The site on QslA, the LasR-specific antiactivator from Pseudomonas, poses a problem of mixed chemistry. Its helices and loops set prolines and aliphatic side chains among acidic, basic and neutral polar groups, so a binder has to cover nonpolar surface without leaving buried charges unpaired. The binder here is an antibody Fv. Every structure is predicted, and every outcome is inferred from those predictions, with nothing measured.

Target sequence: MTNSNNLIVLPSNTHPVEIPAADGQPGLTLTWPIPTQPAADQGILLAESWLAGEADGYLWTRLVHGRIEHMDNWRRMAFEIGFLTRLQQRLGRMPE

Starting Fv: VH: QVQLVQSGAEVKKPGSSVKVSCEASGVNLRIYIFSWVRQAPGQGLEWMGGIMPFRDTANYAQKFQGRVTITADGLTSTVYMELSRLRSEDTAVYFCARLKYVPKTDYYTLEIWGQGTMVTVSA VL: DIQMTQSPSSLSASVGDRVTITCRASQSIDSALNWYQQKPGKAPSLLIFSADDLASGVPSRFSGSGSGTDFTLTISSLQPEDFATYYCQQSYYEPWTFGQGTKVEIK

Backbone model:
């Protein structure tokens, strides 16, 4: 038994969302009430595409337009987290 | 327009390994997702695993865990599947496929398929 | 693992017939159900995605329905090029799994 502040775990929060480490920055793992990994992965993919020059325009435009395509708020949040986490990882990488 | 072109048929002995290639001409692999599916003669389809190059991760069906390795080479725009410790029951046609994401449902589909690679395992 | 069971395993039908194939998931997969058509010696091709959406270029005689555990593929008027094997596949939870297939043969 680890020392945890949460003595009660809601049964609905059983679905992991994983964003891998990148560029020496730590990854992120969350649990939600519903499966959202594909939406999170699309967020990561959009950030990578934008950084690679495959997606043009301002960052916020991509985030907002990508977000509203998703079916519910859980997926929208997963997408946003994937996008912003990956972007921060790439921006926070060690100097050459 | 996009075509997935796989390597040619192979005949292998039990205990050996096979590495099948899947070339996605003119495609930046880092922004796409790929899977491998096999089909034994006269049998149905079986998903083996996939790769998300942008995550630097591959994931595998538990049945193949420890025997299958899926990799991507961005320089040649080629995805590979290697299956080790081959047995006669691994005789099958092996397909690569590129996935499509559907935002309204948050699920994937196997949209574009390679032509398949026959791998025959016999003594 | 989520088991996908198709019914029937095979059927014989004539050109012009209405054909119905069912697919049952061992647990709810929401609408994460795809249908593929495969002709002998060829790769599968995507027919229906998300249970009821037609893939690009697929004729309107094909339709899909269902959600949860019970899904149906319907061909409203069978054509000569539709004699093939049809597979359902769930993409809700890994490992993704296929039904055993339904072979549609000429009567």
């Amino acid at each position: 038994m680890t020392n945890s502040n949460n003595l009660i775990v809601l049964p609905s929060n059983t679905h992991p969302v994983e964003i891998p480490a990148a560029d020496g920055q730590p990854g992120l793992t969350l649990t939600w009430p519903i499966p959202t990994q594909p939406a999170a992965d699309q967020g990561i993919l959009l950030a990578e595409s934008w950084l690679a020059g495959e997606a043009d325009g301002y960052l916020w435009t991509r985030l907002v337009h990508g977000r509203i395509e998703h079916m519910d708020n859980w997926r929208r949040m997963a997408f946003e987290i994937g996008f912003l986490t990956r972007l921060q990882q790439r921006l926070g990488r060690m100097p050459e | 327009q996009v075509q997935l072109v796989q390597s040619g048929a192979e005949v292998k002995k039990p205990g050996s390994s096979v590495k099948v290639s899947c070339e996605a001409s003119g495609v930046n692999l880092r922004i796409y997702i790929f899977s491998w599916v096999r089909q034994a003669p006269g049998q149905g389809l079986e998903w083996m695993g996939g790769i998300m190059p942008f995550r630097d991760t591959a994931n595998y069906a538990q049945k193949f865990q420890g025997r299958v390795t899926i990799t991507a080479d961005g320089l040649t725009s080629t995805v590979y599947m290697e299956l080790s410790r081959l047995r006669s029951e691994d005789t099958a046609v092996y397909f690569c496929a590129r996935l499509k994401y559907v935002p309204k449902t948050d699920y994937y589909t196997l949209e574009i398929w390679g032509q398949g690679t026959m791998v025959t395992v016999s003594a | 693992d989520i088991q996908m069971t198709q019914s029937p395993s095979s059927l014989s039908a004539s050109v012009g017939d209405r054909v119905t194939i069912t697919c049952r998931a061992s647990q709810s997969i929401d609408s994460a159900l795809n249908w593929y058509q495969q002709k002998p010696g060829k790769a599968p091709s995507l027919l229906i995605f998300s249970a009821d959406d037609l893939a690009s270029g697929v004729p309107s005689r094909f339709s899909g329905s269902g959600s949860g555990t019970d899904f149906t593929l319907t061909i409203s008027s069978l054509q000569p090029e539709d004699f093939a094997t049809y597979y359902c596949q769930q993409s809700y939870y890994e490992p993704w799994t296929f039904g055993q297939g339904t072979k549609v043969e000429i009567k």

The prefixes H: and L: mark the antibody's heavy and light chains, and residues without a prefix belong to QslA. Numbering is sequential along each chain and follows no antibody scheme. Each variant is made from and compared with the reference, the best design so far.

## Variant 1

H:Tyr108 to Ile, in CDR-H3, ranks far worse than the starting design. The tyrosine rests against Pro38 and hydrogen-bonds to Gln42, whereas the variant yields no reliable binding geometry. Isoleucine has neither a flat ring nor a hydroxyl, so it probably cannot reproduce these interactions.

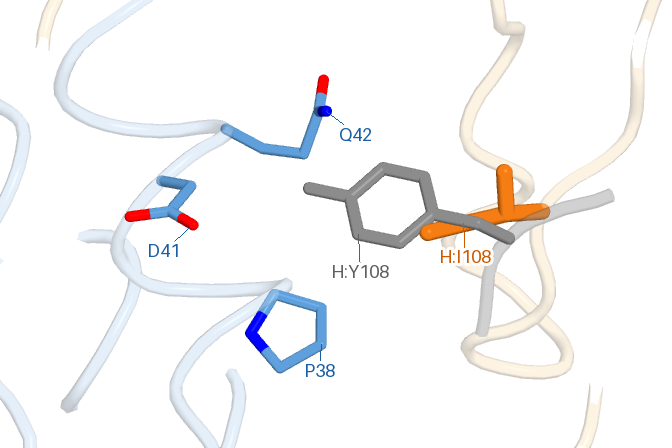
H:Tyr108 to Ile, with the old side chain in gray, the new one in orange, and target residues Pro38, Asp41 and Gln42 in blue. Dashes in these pictures mark polar contacts in a single prediction; the text counts only contacts that most of the models share.

## Variant 2

H:Arg55 to Lys, in CDR-H2, improves predicted binding. Lysine keeps the salt bridge to Asp41 and the contact with Pro20, gives up a hydrogen bond to the Glu18 backbone, and newly meets Ile44. Elsewhere, H:Ile31 picks up Leu45. The slimmer cation may fit better where an acid lies beside nonpolar residues. This variant becomes the reference.

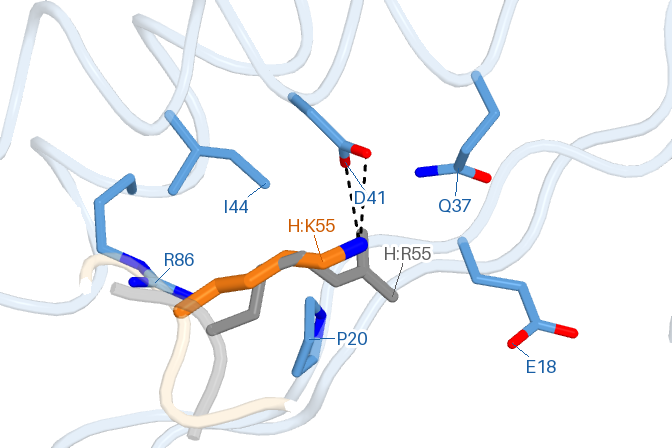
H:Arg55 to Lys, shown with Glu18, Pro20, Asp41 and Ile44.

## Variant 3

H:Tyr101 to Phe, in CDR-H3, leaves predicted binding about unchanged. The ring still lies against Pro38, Gln42 and His70, but the hydrogen bond to His70 goes, as does that from H:Asp106 to the Ala39 backbone. H:Arg30 also comes near the like-charged Arg86. The hydroxyl appears dispensable, though the reference keeps tyrosine.

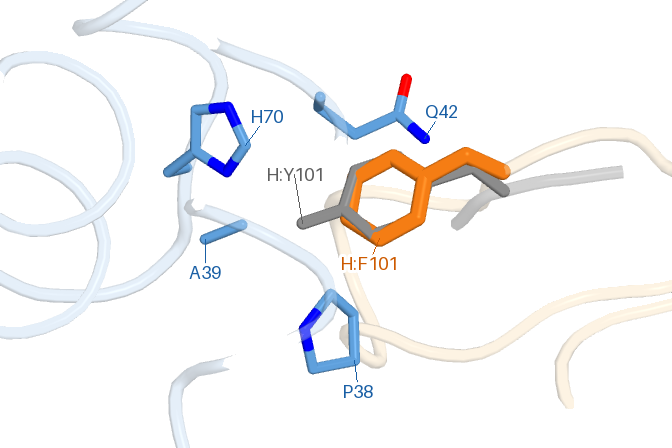
H:Tyr101 to Phe beside Pro38, Ala39, Gln42 and His70.

## Variant 4

H:Lys55 to Leu gives a poorer predicted binder. Leucine touches the same residues, Pro20, Asp41 and Ile44, but cannot form the salt bridge. Covering the Asp41 carboxylate without a countercharge is the likely cost, and lysine stays.

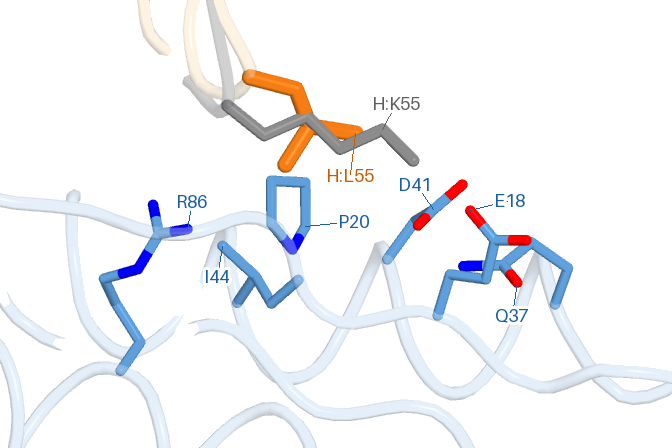
H:Lys55 to Leu near Pro20, Asp41 and Ile44.

## Variant 5

H:Tyr101 to Gly is predicted to destabilize the complex severely. The side chain that spans Pro38, Gln42 and His70 is gone, and the Fv can no longer be placed with confidence. Glycine probably leaves a gap and may also loosen the loop.

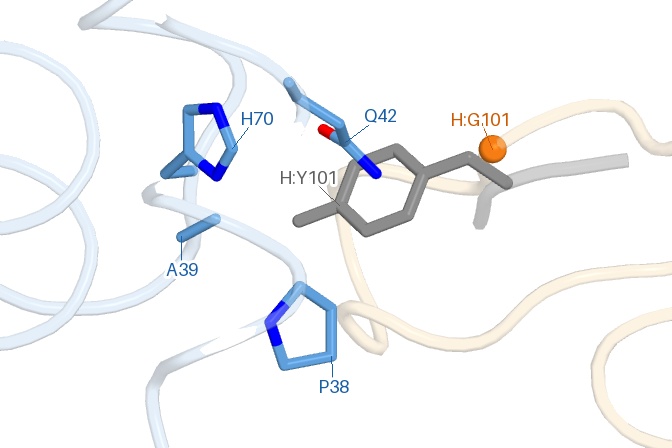
H:Tyr101 to Gly, with Pro38, Gln42 and His70 drawn.

## Variant 6

H:Phe54 to Val, in CDR-H2, ranks worse. Phenylalanine covers Asp41, Ile44, Leu45 and Glu48, and its backbone hydrogen-bonds to Arg86. Valine loses Asp41 and that bond. Its neighbors adjust: H:Ile33 and H:Met52 replace H:Ile31 against Leu45, and H:Arg30 pairs with Glu48. These gains apparently fail to make up for the broad ring.

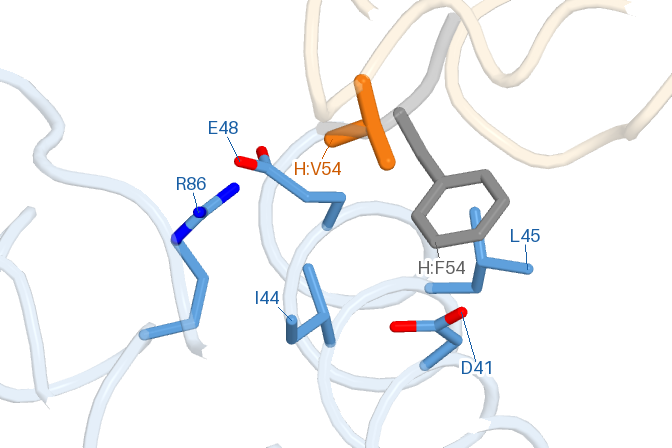
H:Phe54 to Val alongside Asp41, Ile44, Leu45, Glu48 and Arg86.

## Variant 7

With H:Tyr101 to Leu, predicted binding is sharply reduced. Leucine retains Pro38 and Gln42 but loses His70. The H:Tyr108 hydrogen bond to Gln42 and the H:Met52 contact with Asp41 also disappear. H:Ile31 shifts from Leu45 to Glu48, while H:Ile33 reaches Leu45 and H:Pro103 reaches His70. Since phenylalanine is tolerated, the position seems to need an aromatic shape, with hydrophobicity alone insufficient.

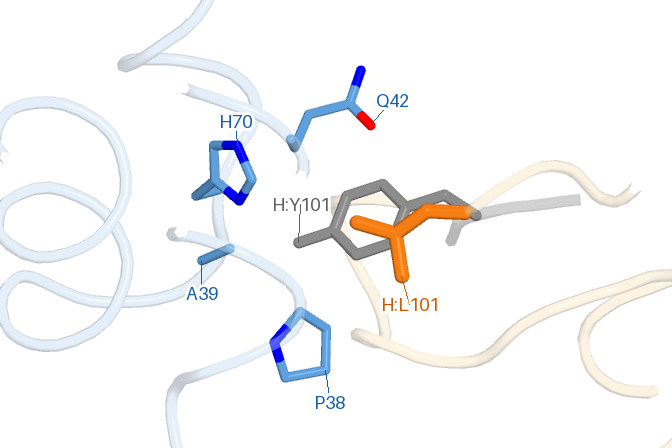
H:Tyr101 to Leu among Pro38, Ala39, Gln42 and His70.

## Variant 8

H:Asp56 to Glu, in CDR-H2, ranks about level with the reference and is not carried forward. Neither acid makes a lasting contact with QslA, so an extra methylene at the same charge plausibly matters little.

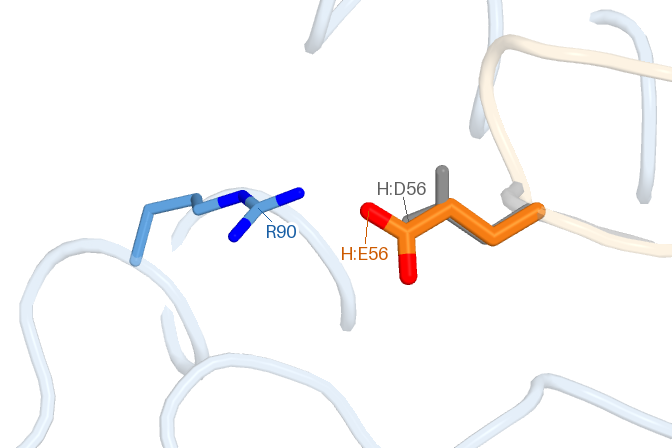
H:Asp56 to Glu, shown with Arg90.

## Variant 9

H:Ile33 to Tyr, in CDR-H1, reduces predicted binding. Isoleucine only grazes Gln42, and tyrosine finds no persistent partner on the target. The contacts do not explain the loss, although the larger ring might disturb nearby loops.

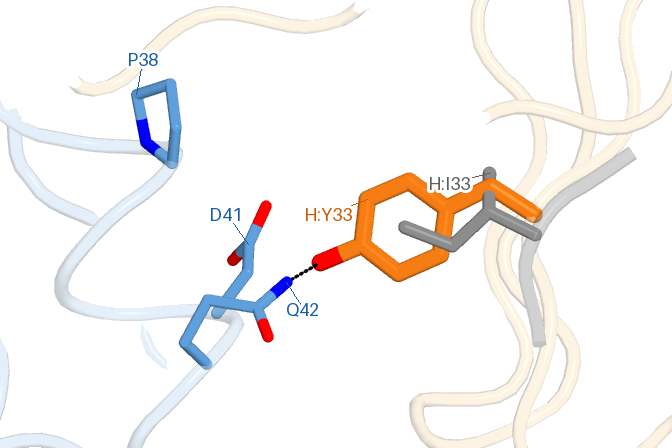
H:Ile33 to Tyr, with Pro38, Asp41 and Gln42 in view.

## Variant 10

Predicted binding is essentially unchanged by H:Ile31 to Thr, in CDR-H1. Isoleucine touches Leu45 and Ser49, while threonine touches Ser49 and Glu54. Exchanging a nonpolar neighbor for a polar one looks like an even trade, and the reference stands.

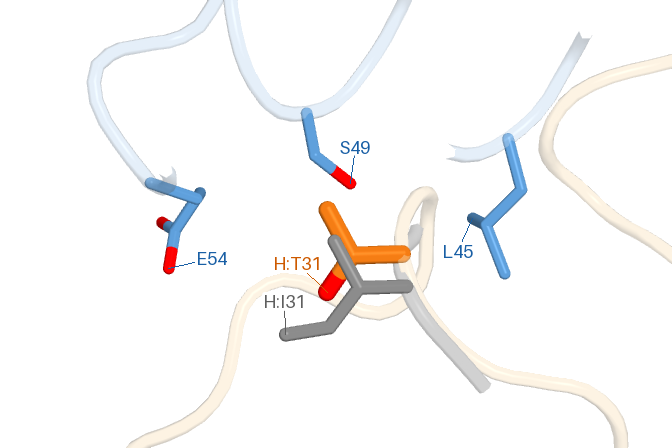
H:Ile31 to Thr next to Leu45, Ser49 and Glu54.

## Variant 11

H:Asp106 to Glu, in CDR-H3, makes a much poorer predicted binder. Aspartate nestles against Pro38, Ala39 and Arg75, with a hydrogen bond to the Ala39 backbone and a salt bridge to Arg75. Glutamate touches Met71 and Arg75 but makes neither polar interaction, and a new H:Ile31 contact with Glu48 does not compensate. One more methylene seems to carry the carboxylate out of position.

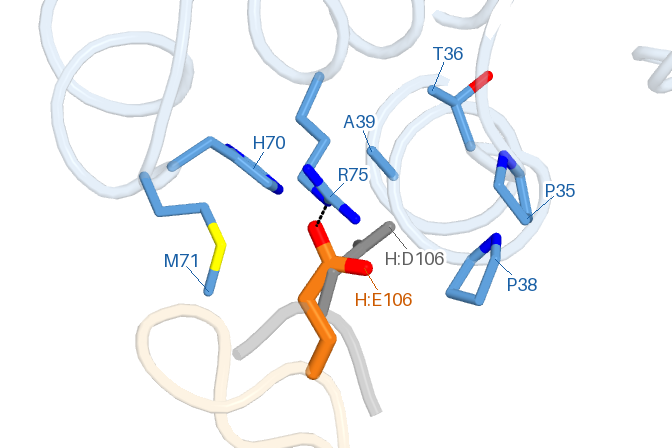
H:Asp106 to Glu amid Pro38, Ala39, Met71 and Arg75.

## Variant 12

H:Pro103 to Leu, in CDR-H3, is predicted to destabilize the complex. Leucine keeps the contact with Glu69 and adds His70, but H:Tyr108 loses its hydrogen bond to Gln42. Proline restricts the backbone and may hold the loop in a shape worth more than the added contact.

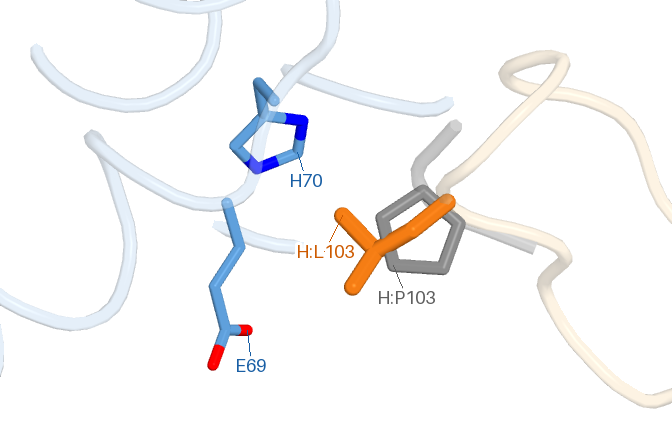
H:Pro103 to Leu beside Glu69 and His70.

## Variant 13

H:Tyr108 to Pro ranks far worse. The ring against Pro38 and the hydroxyl bonded to Gln42 are removed, and no dependable arrangement of the complex emerges. As with isoleucine, losing the aromatic side chain is a likely cause, and proline may additionally distort the backbone.

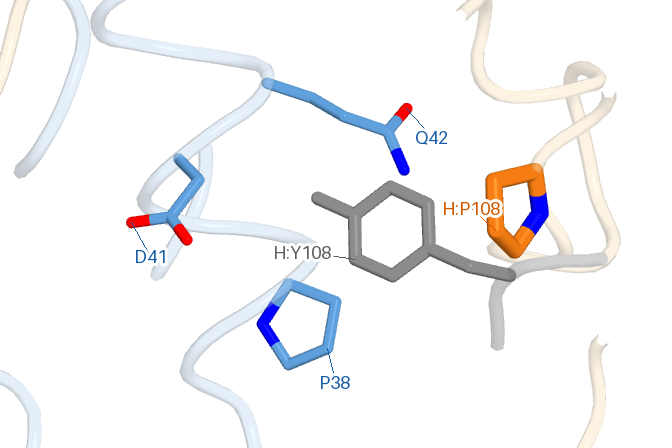
H:Tyr108 to Pro, drawn with Pro38, Asp41 and Gln42.

## Variant 14

H:Ile31 to Trp gives a better predicted binder. The indole keeps Leu45 and Ser49 and extends over Glu48, Ala52 and Glu54. H:Arg30 gains a salt bridge to Glu48 and L:Tyr93 meets His15, although H:Tyr108 loses its hydrogen bond to Gln42. A large, flat side chain plausibly suits this stretch of helix by covering both nonpolar residues and the carbon stems of polar ones. This variant, which also carries H:Lys55, becomes the reference.

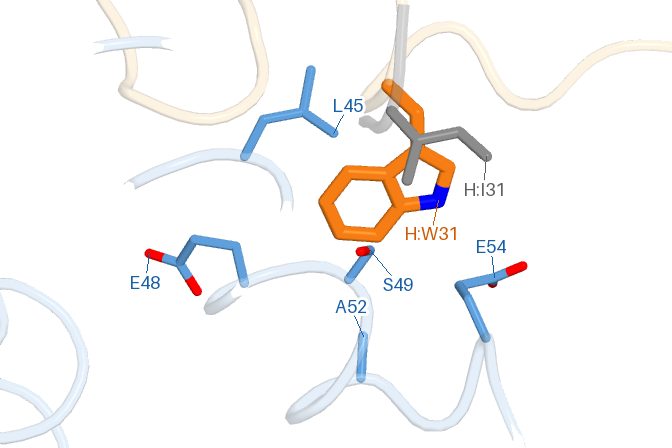
H:Ile31 to Trp alongside Leu45, Glu48, Ser49, Ala52 and Glu54.

## Variant 15

H:Phe54 to Arg greatly reduces predicted binding. In the reference the ring lies on Asp41, Ile44 and Leu45, while with arginine the binding geometry is too uncertain to read. Despite the nearby acids, placing a strongly hydrated cation over two aliphatic side chains is probably costly.

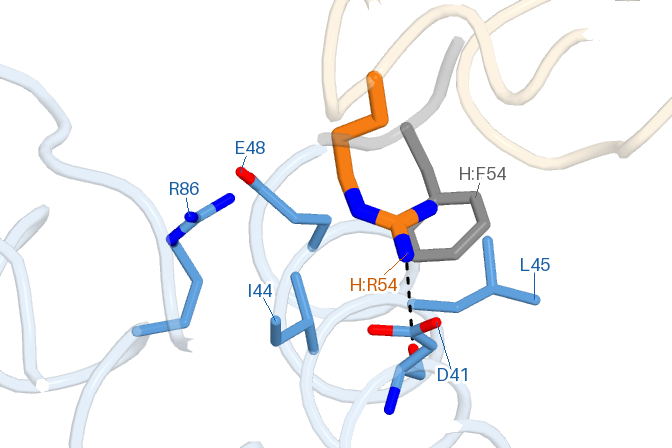
H:Phe54 to Arg, shown with Asp41, Ile44, Leu45, Glu48 and Arg86.

## Variant 16

H:Tyr108 to Phe ranks worse. Both rings rest on Pro38, and the tyrosine in this reference already lacks its hydrogen bond to Gln42, so the contacts leave the difference unexplained. The hydroxyl may contribute in a way they do not capture.

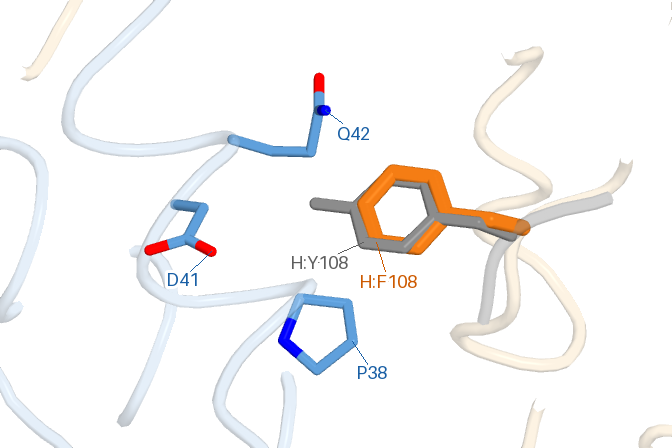
H:Tyr108 to Phe near Pro38, Asp41 and Gln42.

## The resulting design

The best design overall is variant 14, which combines H:Arg55 to Lys with H:Ile31 to Trp. It ranks far better than the start, and its interface is predicted with moderate confidence.

Final Fv: VH: QVQLVQSGAEVKKPGSSVKVSCEASGVNLRWYIFSWVRQAPGQGLEWMGGIMPFKDTANYAQKFQGRVTITADGLTSTVYMELSRLRSEDTAVYFCARLKYVPKTDYYTLEIWGQGTMVTVSA VL: DIQMTQSPSSLSASVGDRVTITCRASQSIDSALNWYQQKPGKAPSLLIFSADDLASGVPSRFSGSGSGTDFTLTISSLQPEDFATYYCQQSYYEPWTFGQGTKVEIK

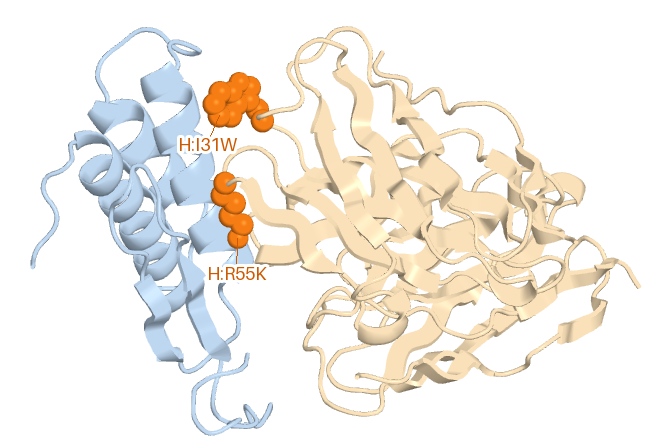
The whole final complex, with QslA in pale blue, the Fv in pale orange, and the substituted side chains H:Trp31 and H:Lys55 as orange spheres.

## What QslA wants from a binder

The predictions favor an interface carried mainly by the heavy chain. In CDR-H3 they call for an aromatic ring at H:101 against Pro38 and Gln42, tyrosine at H:108 on Pro38, and the short carboxylate of H:Asp106 between the Ala39 backbone and Arg75. Proline is preferred to leucine at H:103.

Along the target helix, they favor H:Phe54 over Ile44 and Leu45, a positive charge at H:55 paired with Asp41 (lysine ahead of arginine), and the broad ring of H:Trp31 reaching from Leu45 to Glu54. L:Tyr92 and L:Tyr93 add contacts with Pro35 and His15, but no variant tests them.

The changes to avoid most, by these predictions, are nonaromatic residues at H:101 or H:108, a longer acid at H:106, and arginine at H:54. Smaller penalties follow from shrinking H:54, removing the charge at H:55, putting tyrosine at H:33, or dropping the hydroxyl at H:108.